# A minibinder against L-carnitine dehydrogenase

The target is L-carnitine dehydrogenase from Alphaproteobacteria.

Target sequence: MSDAAPFLSSYHAVEEGWIDFNGHMNMGYYTVLFDRCADEAFAEMGFGPDYVATRNLTTFSAEFHIRYLREVKLGDRVRSTFYLLDHDEKRFHSFQELYHEDGWLAATGEGLTLHVDLGGPRVTPMPEDVRNRVEAMAQAHAALPRPDGVGRKIGIRRKG

Starting binder sequence: DDDGGYEFVPLKITDDDDDEITVILPVPKKPRKNSMMPKLEDGKVYLVFYDENLNETKVIKLS

In silico complex, binder last:
Amino acid sequence: MSDAAPFLSSYHAVEEGWIDFNGHMNMGYYTVLFDRCADEAFAEMGFGPDYVATRNLTTFSAEFHIRYLREVKLGDRVRSTFYLLDHDEKRFHSFQELYHEDGWLAATGEGLTLHVDLGGPRVTPMPEDVRNRVEAMAQAHAALPRPDGVGRKIGIRRKG
Amino acid sequence: DDDGGYEFVPLKITDDDDDEITVILPVPKKPRKNSMMPKLEDGKVYLVFYDENLNETKVIKLS
Repeated sequence: MSDAAPFLSSYHAVEEGWIDFNGHMNMGYYTVLFDRCADEAFAEMGFGPDYVATRNLTTFSAEFHIRYLREVKLGDRVRSTFYLLDHDEKRFHSFQELYHEDGWLAATGEGLTLHVDLGGPRVTPMPEDVRNRVEAMAQAHAALPRPDGVGRKIGIRRKG
Repeated sequence: DDDGGYEFVPLKITDDDDDEITVILPVPKKPRKNSMMPKLEDGKVYLVFYDENLNETKVIKLS
């Protein structure tokens, strides 16, 4: 019986350095917000700075697909859901919904993350302990309905 | 607060098939306390650990 909710990050604020002089959020800084939120989900699975320091292993983003739905502004607080959609011994497929503090959806992000041995650097299988924690999150998320937008291809949508 | 922005730096890694792939590391221009973050120095990329006083406590060379 699963705990039927995705991971939910703490709030993070939109920072002044991310806003141009016209008051518009630079689209690239959405990746920073998603990354900070995703770091918390990866920490839940046992990854992060201590993992890097002690094992010389880390996670790096290889792909990220963002849909920009509603503009956030300086000082807004946002947080994201995190769905672990799929994984193997070396890779993670995830989906995030970035929510504004007032409850509306600002953006979505779909990512591929690699587990990396920094001694190469080389993609490498996870040790058993973190693999078990990844499997636990995957099992908890498996019963969840997939959010709108998962697997969406870039393209012009035309009436059939 | 001024977070100083980022530079985006490529890092080559080897995948399962011994092919090279490139990941892009966001390198902050300003270090953060009690953090681990990439650093670009003299054309080389490092992961650097910072303590509460922004001292570098551990450095891992990536390139």

All structures and binding effects here are computed rather than measured, and the predictions may be mistaken.

## The chain ends and the strand beside target Pro121

The first mutation, L62Y, replaces a leucine near the binder's C terminus that rests against Leu118 of the target. The mutant ranks far worse than the starting design, which remains the working design. Tyr62 keeps the Leu118 contact and also reaches target Phe60, while binder Val23 picks up target Ala62. Added contacts are evidently no guarantee of a better fit. The binder's Leu11, Val23 and Leu25 already surround Phe60, and a side chain arriving from position 62 may disturb their packing.

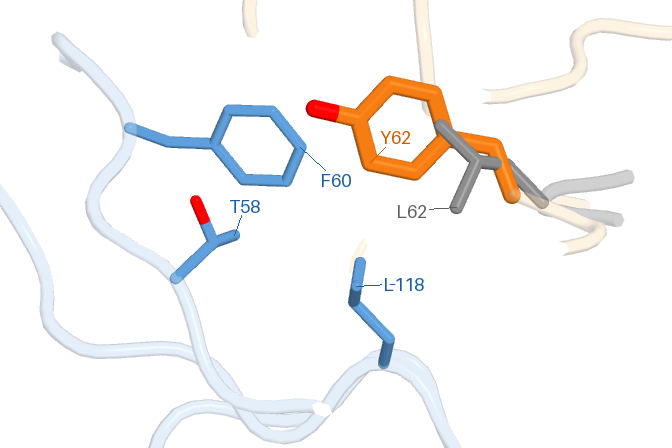
L62Y beside target Thr58, Phe60 and Leu118, with the old side chain in gray, the new one in orange and the target's residues in blue. Only one of the repeated predictions is pictured each time, with dashes for its possible hydrogen bonds; the description keeps to bonds found in a majority of the models.

T14W changes a binder strand residue whose backbone is hydrogen-bonded to the backbone of target Pro121 and Val123, and which also lies against target Arg122. The ranking is about the same, so the threonine stays. Trp14 preserves the backbone bonds but gives up the packing on Arg122, while binder Asp15 and Val23 gain contact with target Val123 and Ala62, respectively. Position 14 seems to work mainly through its main chain, which would explain why such different side chains serve equally well.

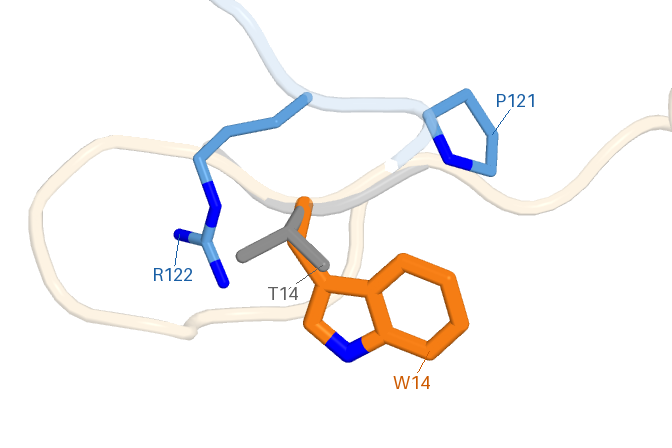
T14W with target Pro121 and Arg122.

In the binder's N-terminal loop, Asp3 sits near a like charge, Glu15 of the target, and D3A removes its carboxylate. This mutant ranks level with the working design and is not kept. Ala3 only grazes target Tyr29, whose hydrogen bond to the binder backbone moves from Tyr6 to Gly4. Further along, binder Ile13 gains contact with target Phe60 and Arg122. Any repulsion relieved was probably mild, as is common between exposed charges that water can screen.

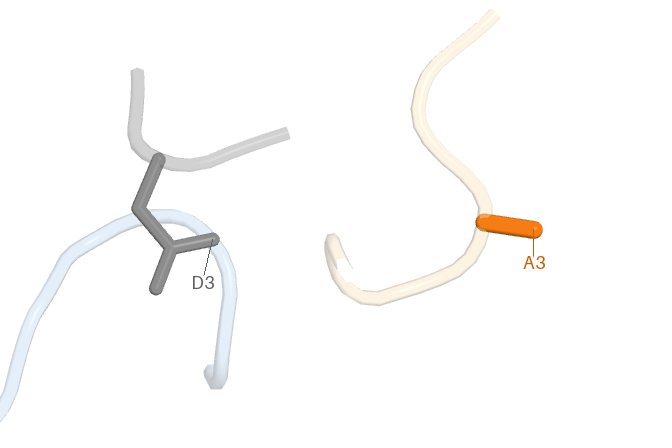
D3A, with the old binder laid onto the new pose and no target residue near enough to be drawn.

## The hydrophobic surface around target Phe60 and Leu118

Pro38, in the binder's third strand, has no lasting contact with the target. With P38Y the design ranks better, and this mutant becomes the working design. The tyrosine lies against target Phe60, and binder Ile13 now meets that ring as well. An aromatic side chain is well suited to covering an exposed phenylalanine, and from this position it apparently has room to do so. Removing proline may also help the strand, since proline lacks the amide hydrogen used in sheet pairing.

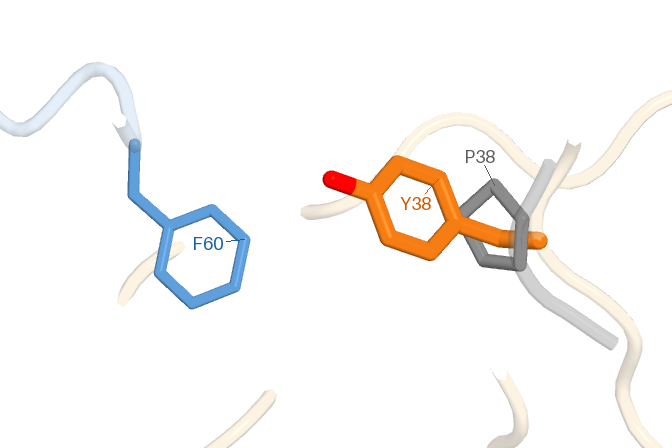
P38Y and target Phe60.

The double mutation I13F/L47H alters binder Ile13, which contacts target Phe60 and Pro121, and binder Leu47, which only brushes target Val52 and Leu118. The result ranks far worse, and both mutations are dropped. Phe13 spreads across target Phe60, Leu114, Val116, Pro121, Arg122 and Val123, while its neighbor Thr14 loses its packing on Arg122. His47 makes only glancing contact with target Val52, Thr58 and Leu118. The larger ring may crowd position 13, or the polar histidine may sit poorly among hydrophobic groups, but this mutant cannot separate the two effects.

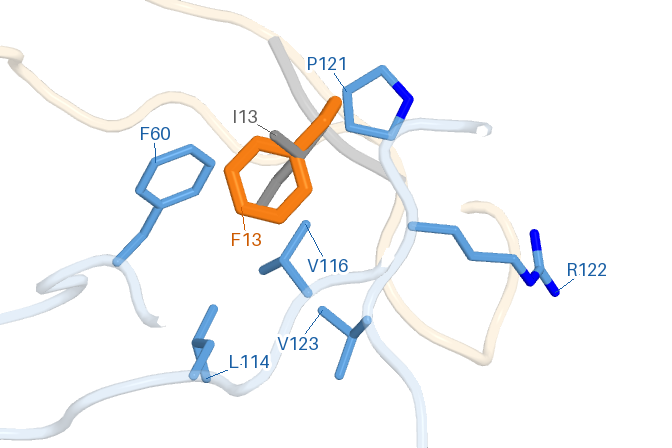
I13F among target Phe60, Leu114, Val116, Pro121, Arg122 and Val123.

L25S puts a small polar residue in the binder's second strand, where Leu25 presses on target Phe60. It ranks far worse, and the leucine is retained. No reliable bound arrangement is predicted, so the serine's contacts cannot be described. A plausible explanation is that Leu25 is central to the hydrophobic cluster around Phe60, and perhaps to the binder's own fold, and that a short hydroxyl side chain cannot fill its place.

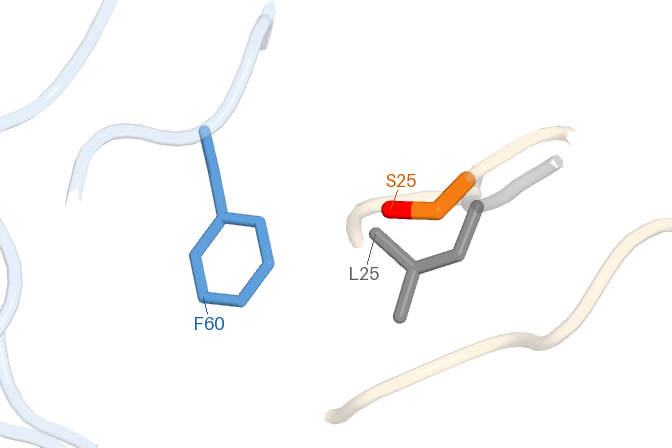
L25S and target Phe60.

Binder Ile60 and Leu62 both lean on target Leu118, and I60V/L62M shortens the former while making the latter longer and more flexible. The pair ranks far worse, leaving the working design unchanged. Both new residues still touch Leu118, Met62 extends to target Phe60, and binder Leu47 settles against target Val52. Methionine thus reaches the same ring that Tyr62 did, which hints that position 62 accommodates a longer side chain poorly. The smaller valine could also be responsible, however.

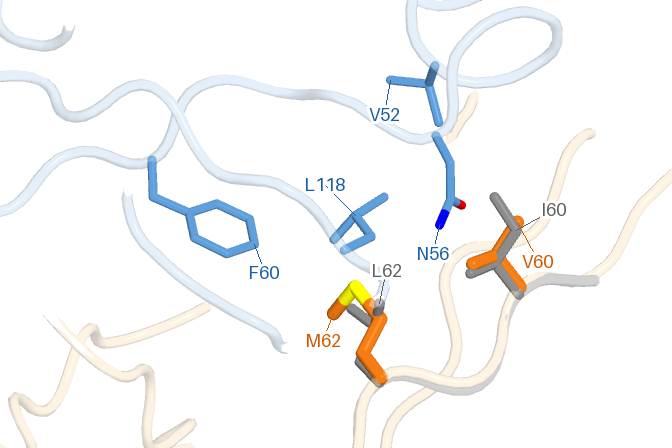
I60V/L62M near target Val52, Asn56, Phe60 and Leu118.

## The polar edges and the aromatic contact at target Phe60

D16E lengthens a binder aspartate that lies along target Lys90 and forms a salt bridge with it. The ranking hardly moves, and Asp16 stays. Glutamate reproduces both the packing and the salt bridge. The flexible lysine can presumably meet a carboxylate at either distance.

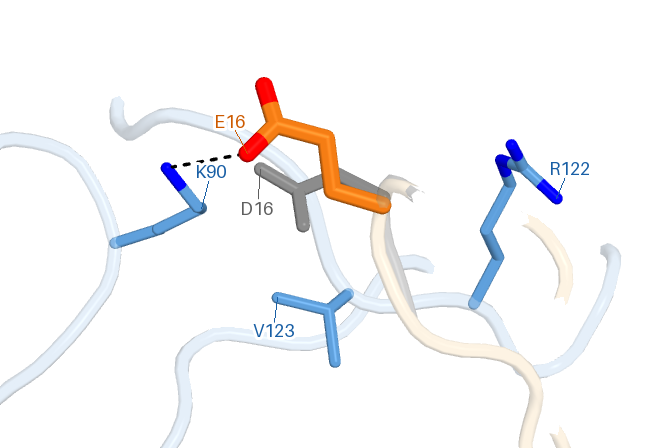
D16E with target Lys90, Arg122 and Val123.

Gly5, in the binder's N-terminal loop, makes only slight contact with target Tyr29. The G5S mutant ranks better and takes over as the working design, which now carries G5S/P38Y. The serine itself just skims target Gly17 and Tyr29. The larger change is at binder Asp3, which now lies against target Glu16 and Gly17 and forms a main-chain hydrogen bond with the Gly17 backbone. Serine allows fewer backbone conformations than glycine, so it may steady the loop in a shape that fits this edge of the target.

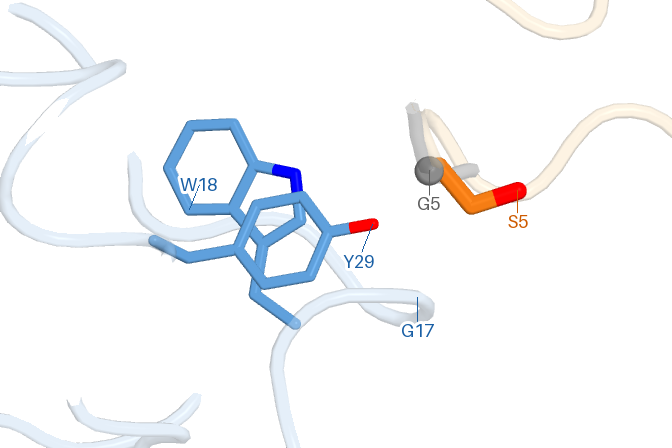
G5S near target Gly17, Trp18 and Tyr29.

Y38F removes the hydroxyl from the binder tyrosine that covers target Phe60. The two designs rank about equally, and tyrosine is carried forward. Phe38 makes the same contact, and binder Ile21 gains one with target Leu114. The comparison suggests that the hydroxyl contributes little, and that the advantage over proline lies in what tyrosine and phenylalanine share: an aromatic ring on an ordinary strand backbone.

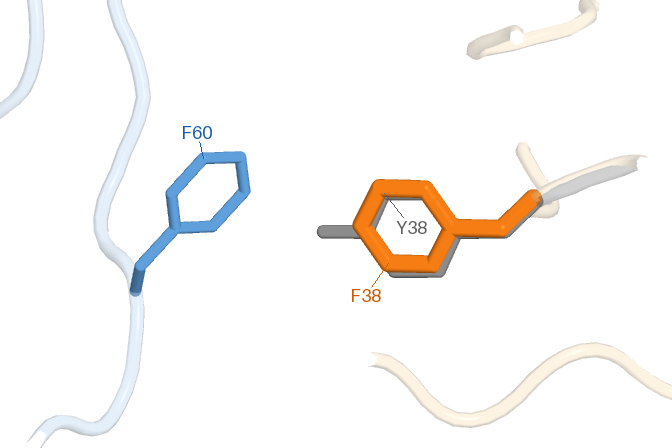
Y38F and target Phe60.

Binder Asp18 forms a salt bridge with target Arg122, and D18R reverses its charge. The mutant ranks much like the working design and is set aside. Arg18 finds no stable partner, but binder Asp15 forms salt bridges with target Lys90 and Arg91 and moves against Val123. Meanwhile, binder Asp16 loses its packing on Lys90, and binder Asp3 its contact with target Glu16. The binder's run of acidic residues appears able to trade one ion pair for another, making the bridge from position 18 dispensable.

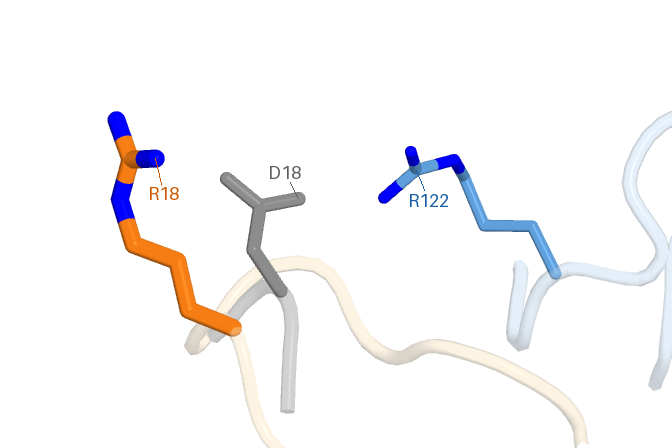
D18R and target Arg122.

G4R adds a long, charged side chain at binder Gly4, whose backbone is hydrogen-bonded to target Trp18. It ranks worse, so the glycine remains. Arg4 lies on target Tyr29, and the backbone of binder Ser5 bonds to that tyrosine, but the bond to Trp18 is gone. Binder Asp3 also loses the contacts with target Glu16 and Gly17 that arrived with G5S, including the backbone hydrogen bond. A side chain at position 4 seems to pull the loop out of its fitted shape.

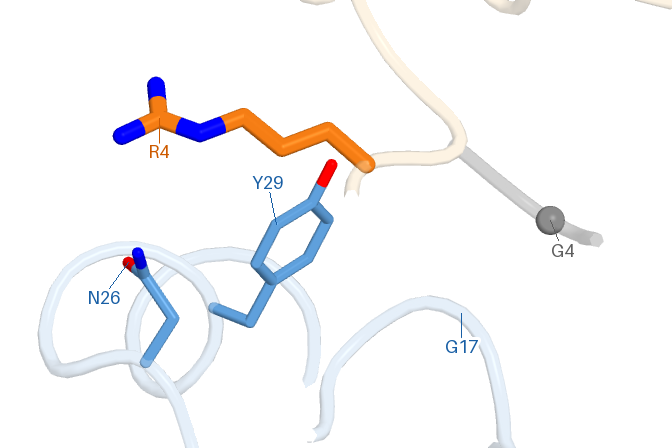
G4R near target Gly17, Asn26 and Tyr29, with the old binder laid onto the new pose.

## The helix at target Val52 and the rim at target Trp18

I60W introduces a large aromatic residue in the binder's fifth strand, where Ile60 touches target Leu118. There is no appreciable change in rank, and Ile60 is kept. The tryptophan contacts target Val52, Ala53 and Leu118 and makes a hydrogen bond to Asn56. Binder Leu47 also closes on Leu118, but binder Leu62 loses its hold there. The position evidently has room for bulk, although the new contacts may do no more than offset the displaced one.

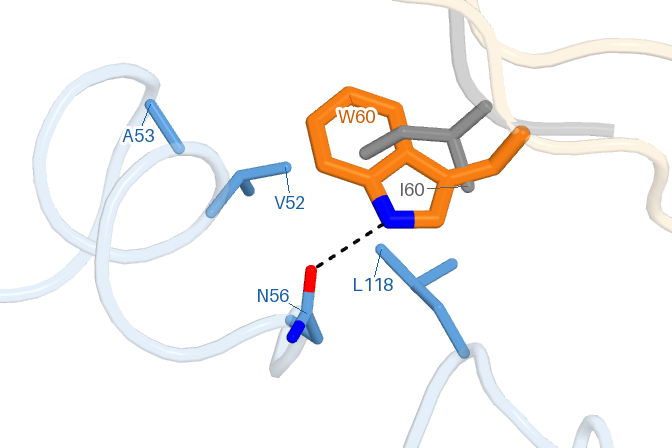
I60W with target Val52, Ala53, Asn56 and Leu118.

Binder Met36 rests on Pro49 and Val52 in a target helix. The M36Y mutant ranks far worse and is discarded. Tyr36 touches the same residues, and the only contact lost is the distant one between binder Asp3 and target Glu16, so the contacts do not explain the size of the drop. Possibly the flexible methionine conforms to this surface in a way that a rigid ring cannot.

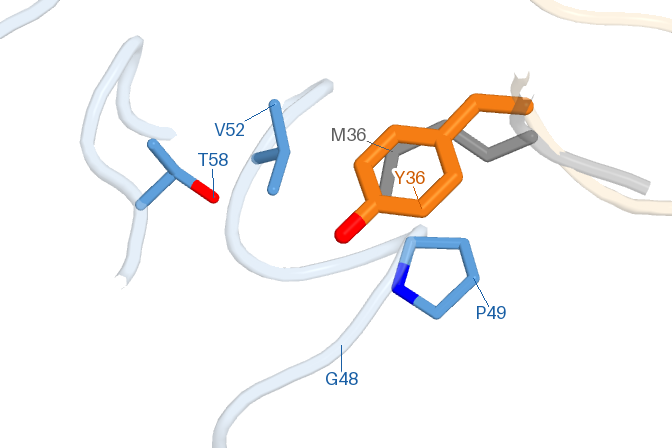
M36Y beside target Gly48, Pro49, Val52 and Thr58.

G4A adds just a methyl group to the binder glycine whose backbone bonds to target Trp18. This mutant ranks worse, and Gly4 again stays. Alanine keeps the Trp18 bond and touches target Glu15, yet binder Asp3 loses its contacts with target Glu16 and Gly17, just as it did with arginine. That shared loss, with side chains so unlike in size and charge, suggests that the loop needs a backbone conformation or a close approach that glycine permits best.

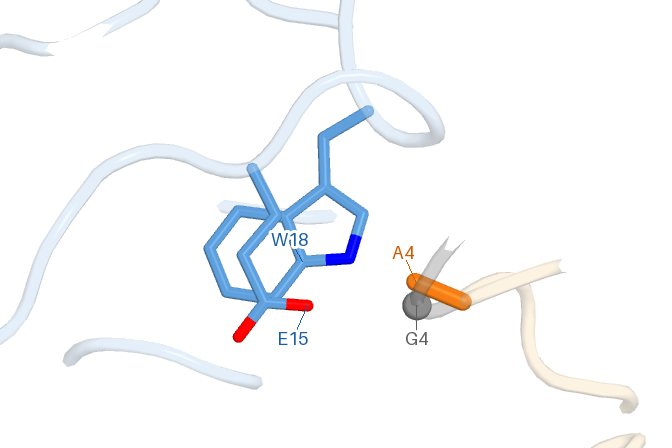
G4A with target Glu15 and Trp18.

D19K/L47I reverses the charge of binder Asp19, which has no persistent target contact, and changes the branching of binder Leu47, which lightly touches target Val52 and Leu118. The mutant ranks better and becomes the working design. Ile47 now sits firmly against both of those residues, while Lys19 remains without a steady partner. Binder Asp15 and Asp16 each gain a salt bridge to target Arg91, and Asp15 meets Val123, though Asp16 no longer lies along Lys90. Isoleucine favors strands and may fill the hydrophobic gap more closely, while lysine may reorganize the acidic turn by easing repulsion within it. Neither mutation is tested alone, so the credit cannot be divided.

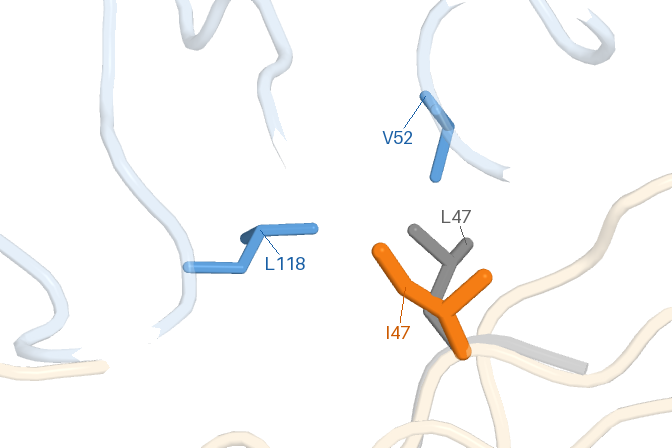
L47I with target Val52 and Leu118.

## The whole interface

The best design overall is G5S/D19K/P38Y/L47I. It ranks far better than the starting design, and its interface is predicted with confidence.

Final binder sequence: DDDGSYEFVPLKITDDDDKEITVILPVPKKPRKNSMMYKLEDGKVYIVFYDENLNETKVIKLS

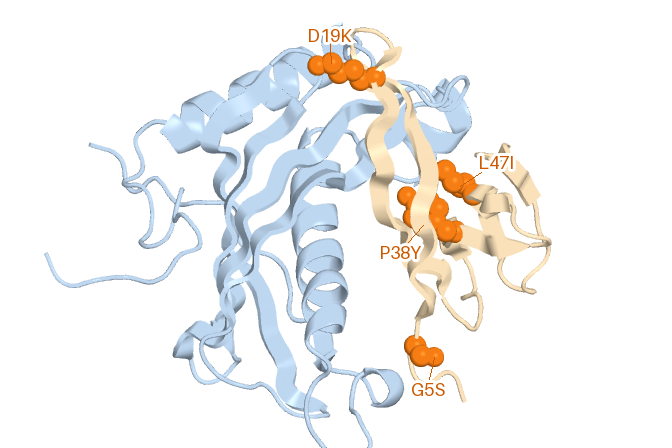
The final complex, with the target in pale blue, the binder in pale orange and the side chains that differ from the start as orange spheres.

The predictions favor a hydrophobic cluster around target Phe60, formed by binder Leu11, Ile13, Val23 and Leu25 together with an aromatic ring, tyrosine or phenylalanine, at position 38. Next to it, binder Met36, Ile47, Phe49, Ile60 and Leu62 cover the surface made by target Pro49, Val52, Ala53 and Leu118. Position 60 tolerates tryptophan, but the models argue against tyrosine at 36 or 62 and a small polar residue at 25. They also disfavor the combinations I13F/L47H and I60V/L62M.

At one edge, the favored design pairs the backbone of binder position 14 with target Pro121 and Val123, and presents acidic side chains at 15 and 16 to target Lys90 and Arg91. Either acid serves at 16, and the charge at 18 appears negotiable. At the other edge, binder Tyr6 and Phe8 lie on target Tyr29 and Val32, while the N-terminal loop makes backbone hydrogen bonds to target Gly17 and Trp18. Here the predictions favor serine at binder position 5 and glycine at position 4, where even a methyl group is best avoided.